# Editing a nanobody against a Nitrosomonas helix-turn-helix motif

Target sequence: MEKITDSSGNIFTDLGFNPEQSAIYTLRAELMSNLRKTIRERKWTQEEAAKVLNIGQSRVSDLMRGKWEKFSLDMLITLAIRVGKRIGITVV

Starting nanobody: EVQLVESGGGLVQAGGSLRLSCAASGSSVSENMVGWYRQAPGKQRVVVASIESSGTTFYSNSVKGRFTISRDNAKNTVYLQMNSLKPEDTAVYYCWLITPSLAAYWGQGTQVTVSS

Predicted complex (target, then binder):
Amino acid sequence: MEKITDSSGNIFTDLGFNPEQSAIYTLRAELMSNLRKTIRERKWTQEEAAKVLNIGQSRVSDLMRGKWEKFSLDMLITLAIRVGKRIGITVV
Amino acid sequence: EVQLVESGGGLVQAGGSLRLSCAASGSSVSENMVGWYRQAPGKQRVVVASIESSGTTFYSNSVKGRFTISRDNAKNTVYLQMNSLKPEDTAVYYCWLITPSLAAYWGQGTQVTVSS
């Protein structure tokens, strides 16, 4: 049984997803990682995080378990702003 | 230690059907993103179908309408129902699983051969 760790910088591309889907999945995973880190740094309980994020505690549990695929890109951006992050986009 | 074991491959005539199975252990198919990719000799791997933990599915254009991915959470098993098979579908099919931490696992593969 083989495991790949990120050898190309993008495991979705490595599995054979097209570039468009790989980019979207990567962004969702990265935003999720940042959001979880922020919540841990703020030392919130899940109940406290639920109030700040304005979502149910079960959704916070999903978030802290890293279930990025349960959150759309739109939702992840919304949650990031609610914890005080600023979101910028650079298109080159 | 995530383990994935594919089965159900074989030789089938064009227009026929096969159902692939992927038995998972060490991680839950319901809590991860799971799917199938295929690789023909000398070709790059291509995702065929996937299902997110939410239930949202993805299909490549070449199989859309012919293949269906599903899972049985009680059996911790992922399925790929392949209908209207074409010679171009000939490949080794691999089940894969991506954890929330972005670790990817795949099995040994099962050969599917479609004769004209």

The site on this helix-turn-helix protein combines a hydrophobic surface (Ile11, Phe12, Leu15, Phe17, Tyr25, Trp68) with charged residues (Arg28, Lys67, Glu69, Lys70). Numbering is sequential along each chain, without an antibody scheme. All structures and outcomes are computed predictions, untested by experiment. Each round edits the best design so far, called the parent sequence.

## Round 1: methionine 33 to leucine, phenylalanine 58 to isoleucine

The binder's Met33, in CDR1, lies against target Phe17, Tyr25 and Trp68, while Phe58, in CDR2, meets Phe17. Checked in silico, the pair looks like an upgrade and becomes the parent sequence.

Leu33 keeps target Tyr25 and Trp68, and Ile58 touches Gln21. The branched side chains may fit better, but neither edit is tested alone.

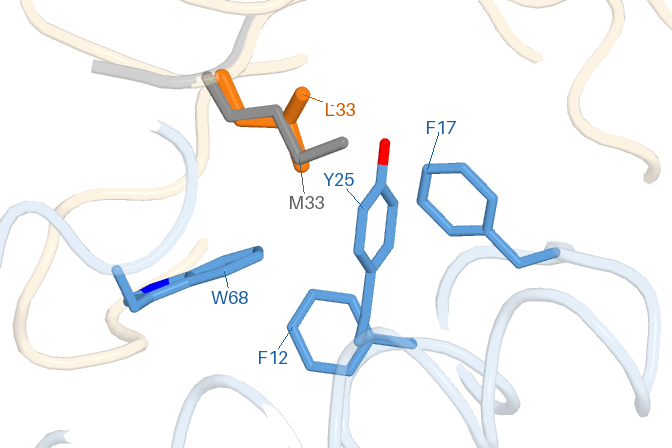
Methionine 33 to leucine, with the old side chain gray, the new one orange, and target Phe12, Phe17, Tyr25 and Trp68 blue. In every panel, a dashed line is a polar contact in that particular model; the text follows the consensus of the predictions, so the two can differ.

## Round 2: serine 28 to isoleucine, proline 100 to aspartate

Ser28 in CDR1 has no lasting target contact, and Pro100 in CDR3 rests on target Gly66. The edits leave the predicted hold about as it was and are not kept.

Ile28 also finds no partner. Asp100 forms a salt bridge with target Lys67, and binder Glu31 gains one with Lys70. The cost of stripping water from these charges may offset their attraction.

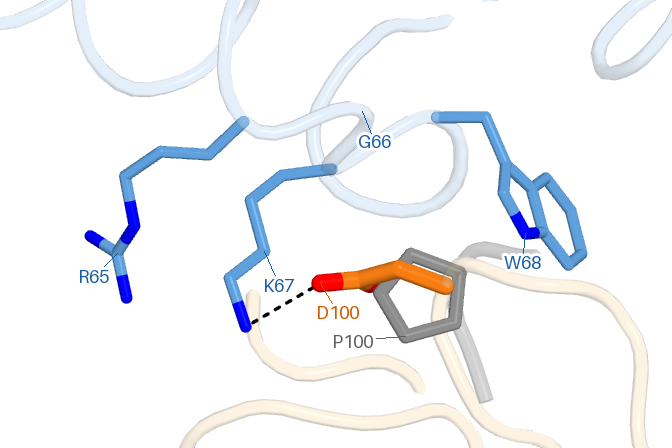
Proline 100 to aspartate, beside target Gly66 and Lys67.

## Round 3: leucine 33 to alanine

The binder's Leu33 touches target Tyr25 and Trp68. Alanine renders the modelled binder far less sticky, so leucine stays.

No reliable binding pose emerges. A lone methyl group probably cannot fill the space between those aromatic rings.

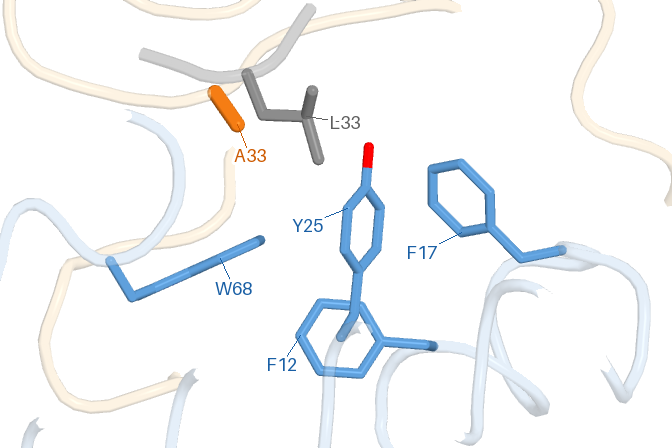
Leucine 33 to alanine, near target Tyr25 and Trp68.

## Round 4: serine 50 to tryptophan, glutamate 52 to threonine, tryptophan 96 to isoleucine, alanine 104 to phenylalanine

In CDR2, Ser50 touches target Phe17, while Glu52 hydrogen-bonds to Tyr25, touches Glu69 and forms a salt bridge with Arg28. In CDR3, Trp96 covers target Leu15 and Phe17, and Ala104 meets Ile11. The resulting binder is predicted to be far looser than the parent sequence and is dropped.

Its placement is uncertain. Crowding, lost polar bonds and lost aromatic packing could each contribute.

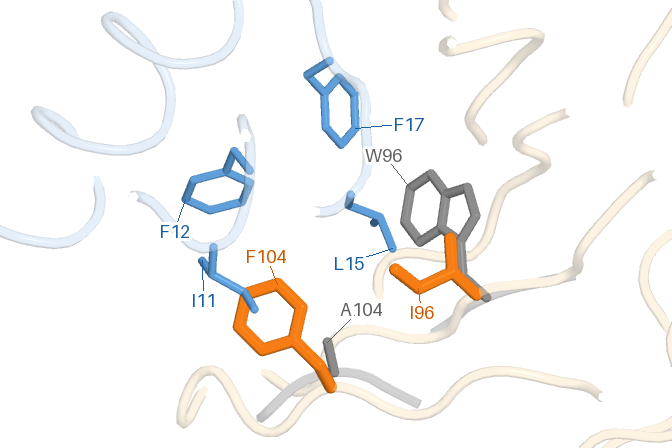
Alanine 104 to phenylalanine and tryptophan 96 to isoleucine, overlaid on the earlier pose near target Ile11, Leu15 and Phe17.

## Round 5: proline 100 to leucine

The binder's Pro100 sits against target Gly66. Should it become leucine, recognition is expected to deteriorate, so proline stays.

Leu100 reaches both Gly66 and Lys67 of the target, so contacts do not explain the decline. Proline may help shape the loop, although aspartate is tolerated in round 2.

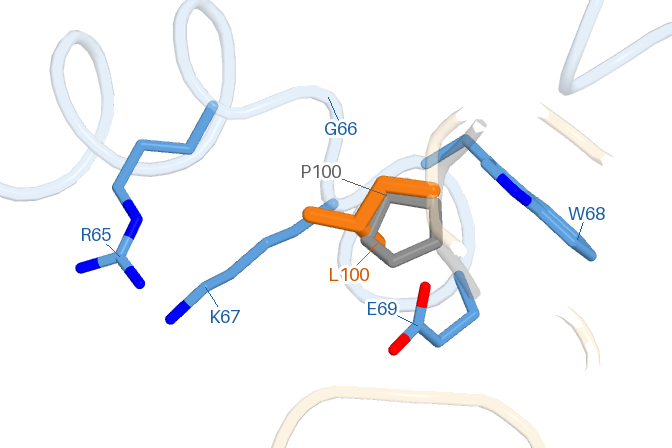
Proline 100 to leucine, beside target Gly66, Lys67 and Trp68.

## Round 6: glutamate 31 to aspartate

Glu31 in CDR1 forms a salt bridge with target Lys67. The thing to know about shortening it is that the predicted interaction is essentially unchanged. The parent sequence stands.

Asp31 preserves the bridge, and framework Trp106 picks up target Ile4. The flexible lysine can probably reach either acid.

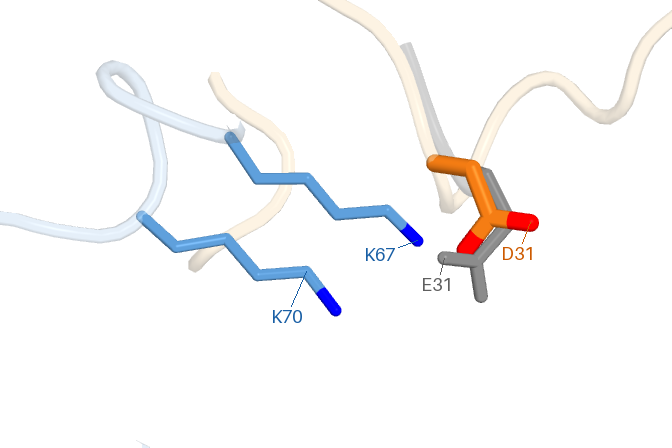
Glutamate 31 to aspartate, with target Lys67 and Lys70.

## Round 7: serine 50 to glycine, glutamate 52 to aspartate

The binder's Ser50 contacts target Phe17, and its Glu52 bonds with Tyr25 and Arg28. In silico, this pair looks like a large downgrade and is discarded.

There is no dependable pose to inspect. Aspartate may fall short of glutamate's partners, and glycine may remove packing or loosen the backbone.

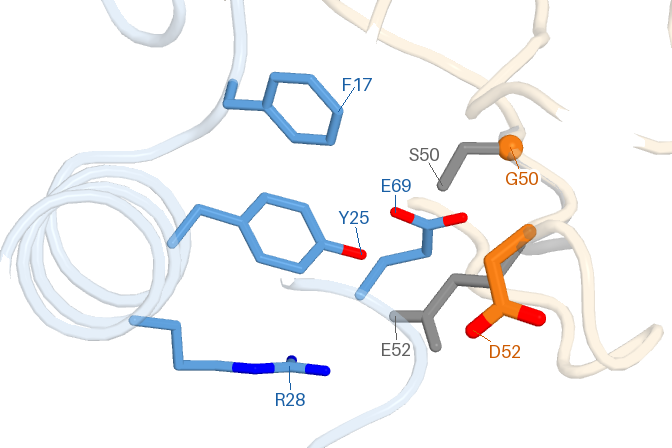
Glutamate 52 to aspartate and serine 50 to glycine, overlaid on the earlier pose near target Phe17, Tyr25 and Arg28.

## Round 8: leucine 33 to isoleucine, glutamate 52 to leucine

Binder residues Leu33 and Glu52 both engage target Tyr25, with Leu33 also on Trp68 and Glu52 on Arg28 and Glu69. The edits leave the computed hold looser and are not kept.

Ile33 touches target Trp68 and Glu69, Leu52 touches only Glu69, and binder Ser50 loses Phe17. Giving up the Tyr25 contacts and the Arg28 salt bridge is a likely cost.

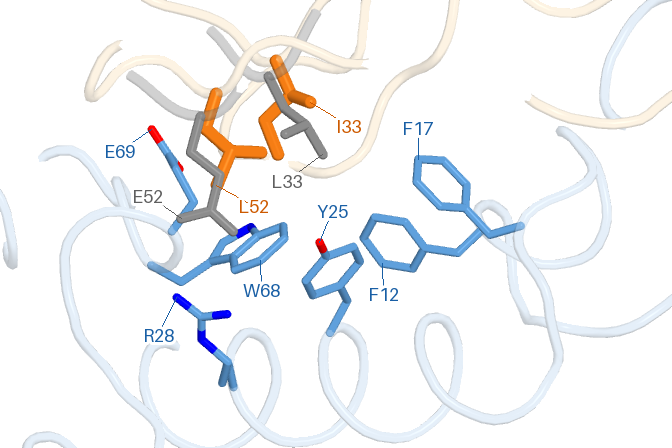
Leucine 33 to isoleucine and glutamate 52 to leucine, with target Tyr25, Arg28, Trp68 and Glu69.

## Round 9: serine 53 to aspartate

Ser53 in CDR2 hydrogen-bonds to target Glu69. Aspartate renders the binder far less sticky in the prediction, so serine stays.

Asp53 gains a salt bridge with target Lys70 but loses the hydrogen bond and puts a negative charge beside Glu69. Those penalties probably outweigh the bridge.

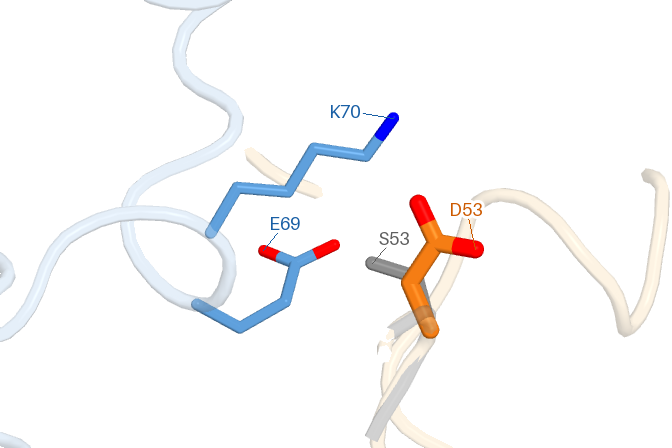
Serine 53 to aspartate, beside target Glu69 and Lys70.

## Round 10: leucine 33 to phenylalanine, isoleucine 58 to tyrosine

The binder's Leu33 meets target Tyr25 and Trp68, and its Ile58 meets Gln21. With both made aromatic, the binder is predicted to be looser than the parent sequence, which stands.

Phe33 contacts target Phe12, Phe17 and Trp68 but leaves Tyr25. Tyr58 also settles on Phe17, which binder Ser50 loses. The rings may crowd this patch.

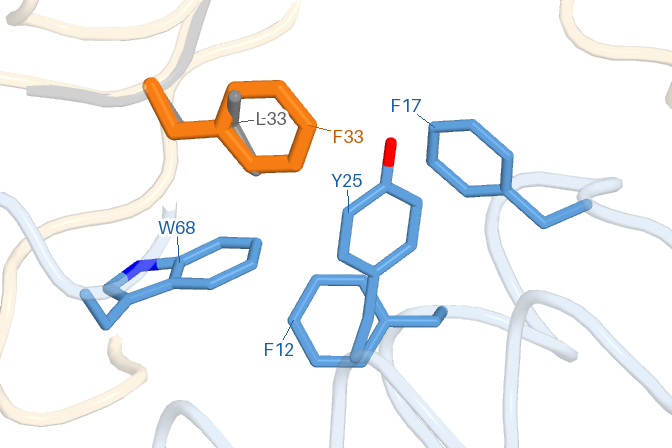
Leucine 33 to phenylalanine, with the old binder overlaid on the new pose near target Phe12, Phe17, Tyr25 and Trp68.

## Round 11: isoleucine 98 to valine

Ile98 in CDR3 lies against target Phe12 and Leu15. Should it become valine, predicted recognition continues much as before. The edit is not carried forward.

Val98 only grazes target Leu15, and framework Tyr37 loses its contact there. Neighboring hydrophobic residues may supply enough packing.

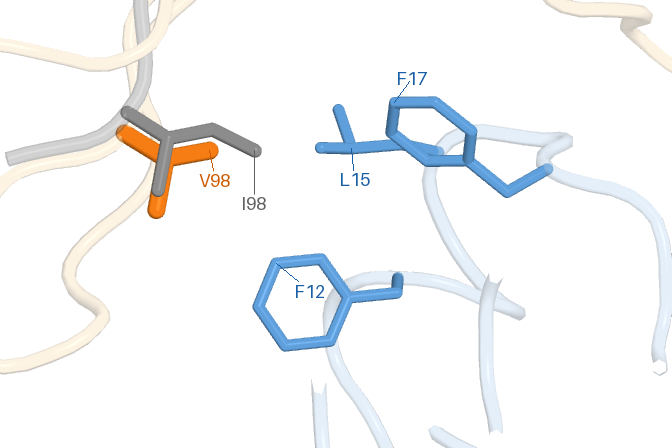
Isoleucine 98 to valine, near target Phe12, Leu15 and Phe17.

## Round 12: glutamate 31 to histidine, tryptophan 96 to serine, proline 100 to alanine, leucine 102 to phenylalanine

The binder's Glu31 pairs with target Lys67. In CDR3, Trp96 covers target Leu15 and Phe17, Pro100 meets Gly66, and Leu102 touches Phe12, Ala29 and Trp68. This set greatly weakens the modelled interaction and is dropped.

No convincing pose remains. Losing tryptophan's broad surface is a plausible cause, but the other edits could matter as much.

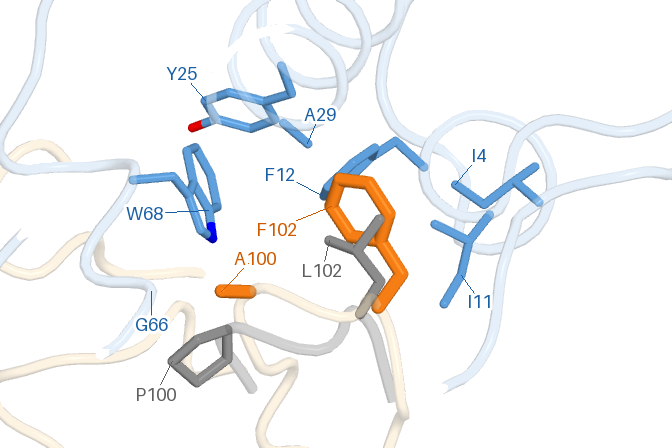
Leucine 102 to phenylalanine and proline 100 to alanine, with target Phe12, Ala29, Gly66 and Trp68.

## Round 13: isoleucine 98 to leucine

The binder's Ile98 contacts target Phe12 and Leu15. Checked in silico, leucine looks like a wash, and isoleucine stays.

Leu98 retains only Phe12. Binder Tyr37 loses target Leu15, while binder Pro100 gains Lys67. Together with the valine result, this suggests that several branched aliphatic shapes fit here.

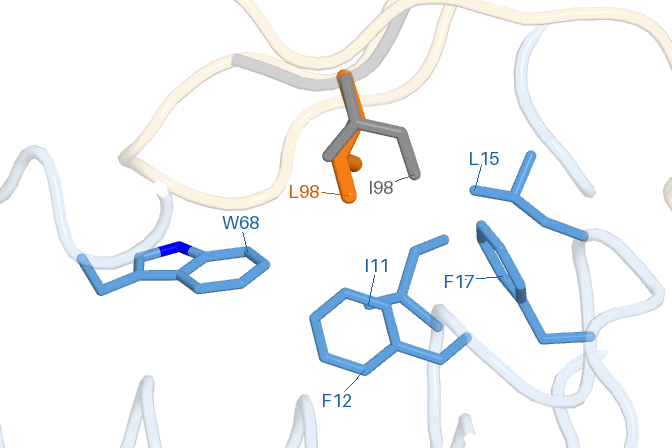
Isoleucine 98 to leucine, near target Ile11, Phe12 and Leu15.

## Round 14: serine 53 to threonine, isoleucine 58 to histidine

The binder's Ser53 hydrogen-bonds to target Glu69, and its Ile58 rests on Gln21. The edits leave the predicted hold looser, so the parent sequence stands.

Thr53 touches target Glu69 without the hydrogen bond, His58 just brushes Gln21 and Tyr25, and binder Trp106 gains Ile4. Threonine's methyl group may misdirect its hydroxyl, though this round cannot separate the edits.

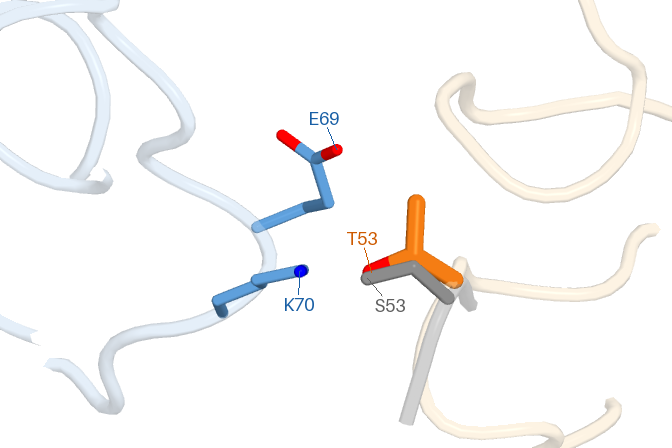
Serine 53 to threonine, beside target Glu69 and Lys70.

## Round 15: leucine 102 to arginine

The binder's Leu102 sits among target Phe12, Ala29 and Trp68. Arginine renders the modelled binder less sticky and is not kept.

Arg102 trades target Trp68 for Ile11. Binder Ser53 gains Lys70, and binder Pro100 gains Lys67 and a backbone hydrogen bond to Trp68. Placing a charge in hydrophobic surroundings probably costs more than these contacts return.

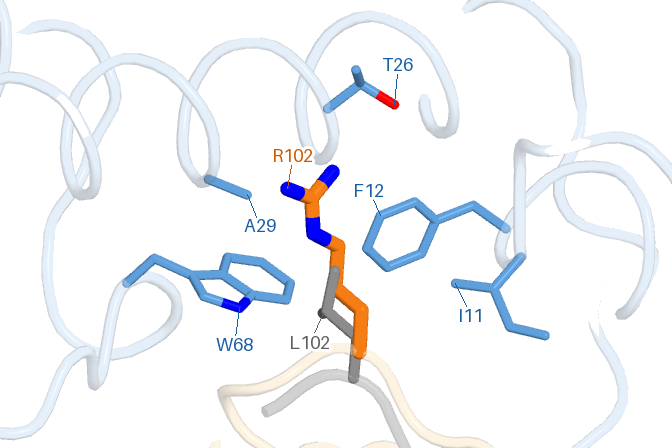
Leucine 102 to arginine, among target Ile11, Phe12, Ala29 and Trp68.

## Round 16: serine 50 to asparagine

The binder's Ser50 touches target Phe17. With asparagine there, the binder is predicted to be tighter than the parent sequence and replaces it.

Asn50 keeps Phe17 and adds a hydrogen bond to target Tyr25. Binder Pro100 gains target Lys67 and a backbone hydrogen bond to Trp68. The longer amide probably helps by reaching a partner that serine cannot.

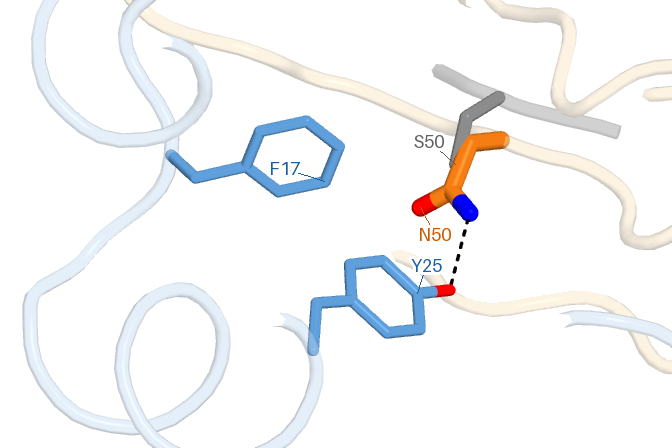
Serine 50 to asparagine, with target Phe17 and Tyr25.

## Round 17: serine 54 to tryptophan, isoleucine 58 to histidine, threonine 99 to alanine, alanine 104 to valine

In CDR2, Ser54 skims target Glu69, and Ile58 now only grazes Gln21 and Tyr25. In CDR3, Thr99 has no stable partner, and Ala104 meets target Ile11. Should all four edits be made, recognition is expected to improve, and they are kept.

Trp54 lies against target Arg59 and Lys70, His58 touches Gln21 and hydrogen-bonds to Tyr25, and Val104 spans Ile11 and Leu15. Ala99 remains unengaged. Elsewhere, binder Glu31 gains a bridge to Lys70, and binder Ile98 and Leu102 reach Ile11. The binder loses Pro100's bond to Trp68, Leu102's contact with Phe12 and Trp106's with Leu15. Broader coverage probably helps, but no single edit earns the credit, and His58 also appears in round 14's poorer variant.

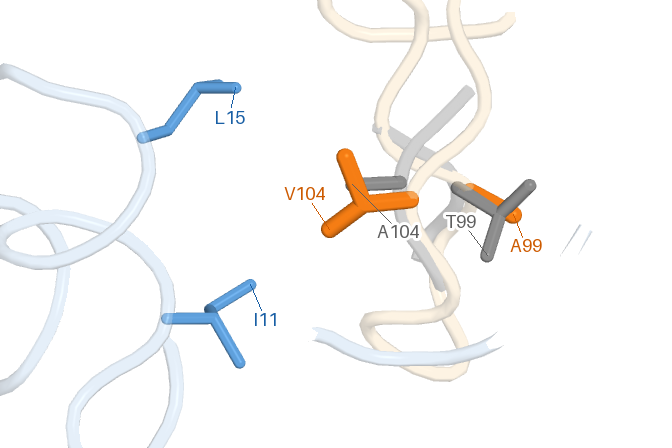
Alanine 104 to valine and threonine 99 to alanine, with target Ile11 and Leu15.

## The resulting design

The round 17 design is the best overall. It is predicted to bind far better than the start, with moderate confidence in its interface. It carries Leu33, Asn50, Trp54, His58, Ala99 and Val104.

Final sequence: EVQLVESGGGLVQAGGSLRLSCAASGSSVSENLVGWYRQAPGKQRVVVANIESWGTTHYSNSVKGRFTISRDNAKNTVYLQMNSLKPEDTAVYYCWLIAPSLAVYWGQGTQVTVSS

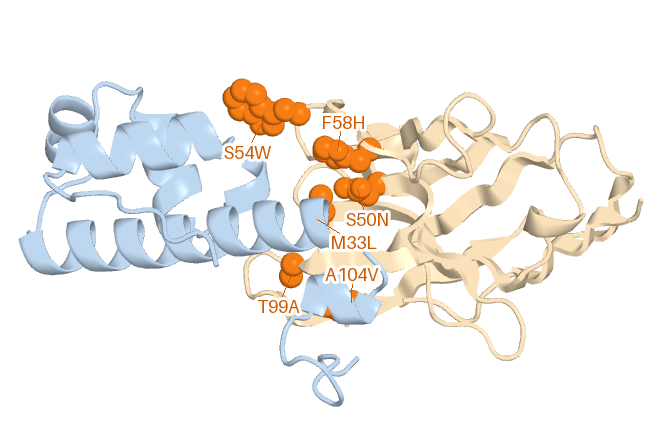
The whole final complex, with the target pale blue, the binder pale orange and side chains that differ from the start as orange spheres.

## What this target wants from a binder

The predictions favor hydrophobic cover over target Ile11, Phe12, Leu15, Phe17 and Trp68. The binder supplies it through Trp96, a branched aliphatic residue at 98, Leu102 and Val104. Unedited framework residues Tyr37, Arg45 and Val47 add contacts around target Leu15.

Around target Tyr25, they favor leucine at binder position 33 and hydrogen-bonding side chains with enough reach: Asn50, Glu52 and possibly His58. Glu52 also pairs with target Arg28. Among the other charged residues, they favor serine at 53 for target Glu69 and accept either acid at 31 for Lys67, while Trp54 may usefully cover Arg59 and Lys70.

The predictions disfavor alanine at 33, aspartate at 53, leucine at 100 and arginine at 102. Every variant replacing Glu52 or Trp96 also fares worse, though always alongside other edits. Extra contacts alone are a poor guide, especially when they come with a charge in a hydrophobic patch or next to a like charge.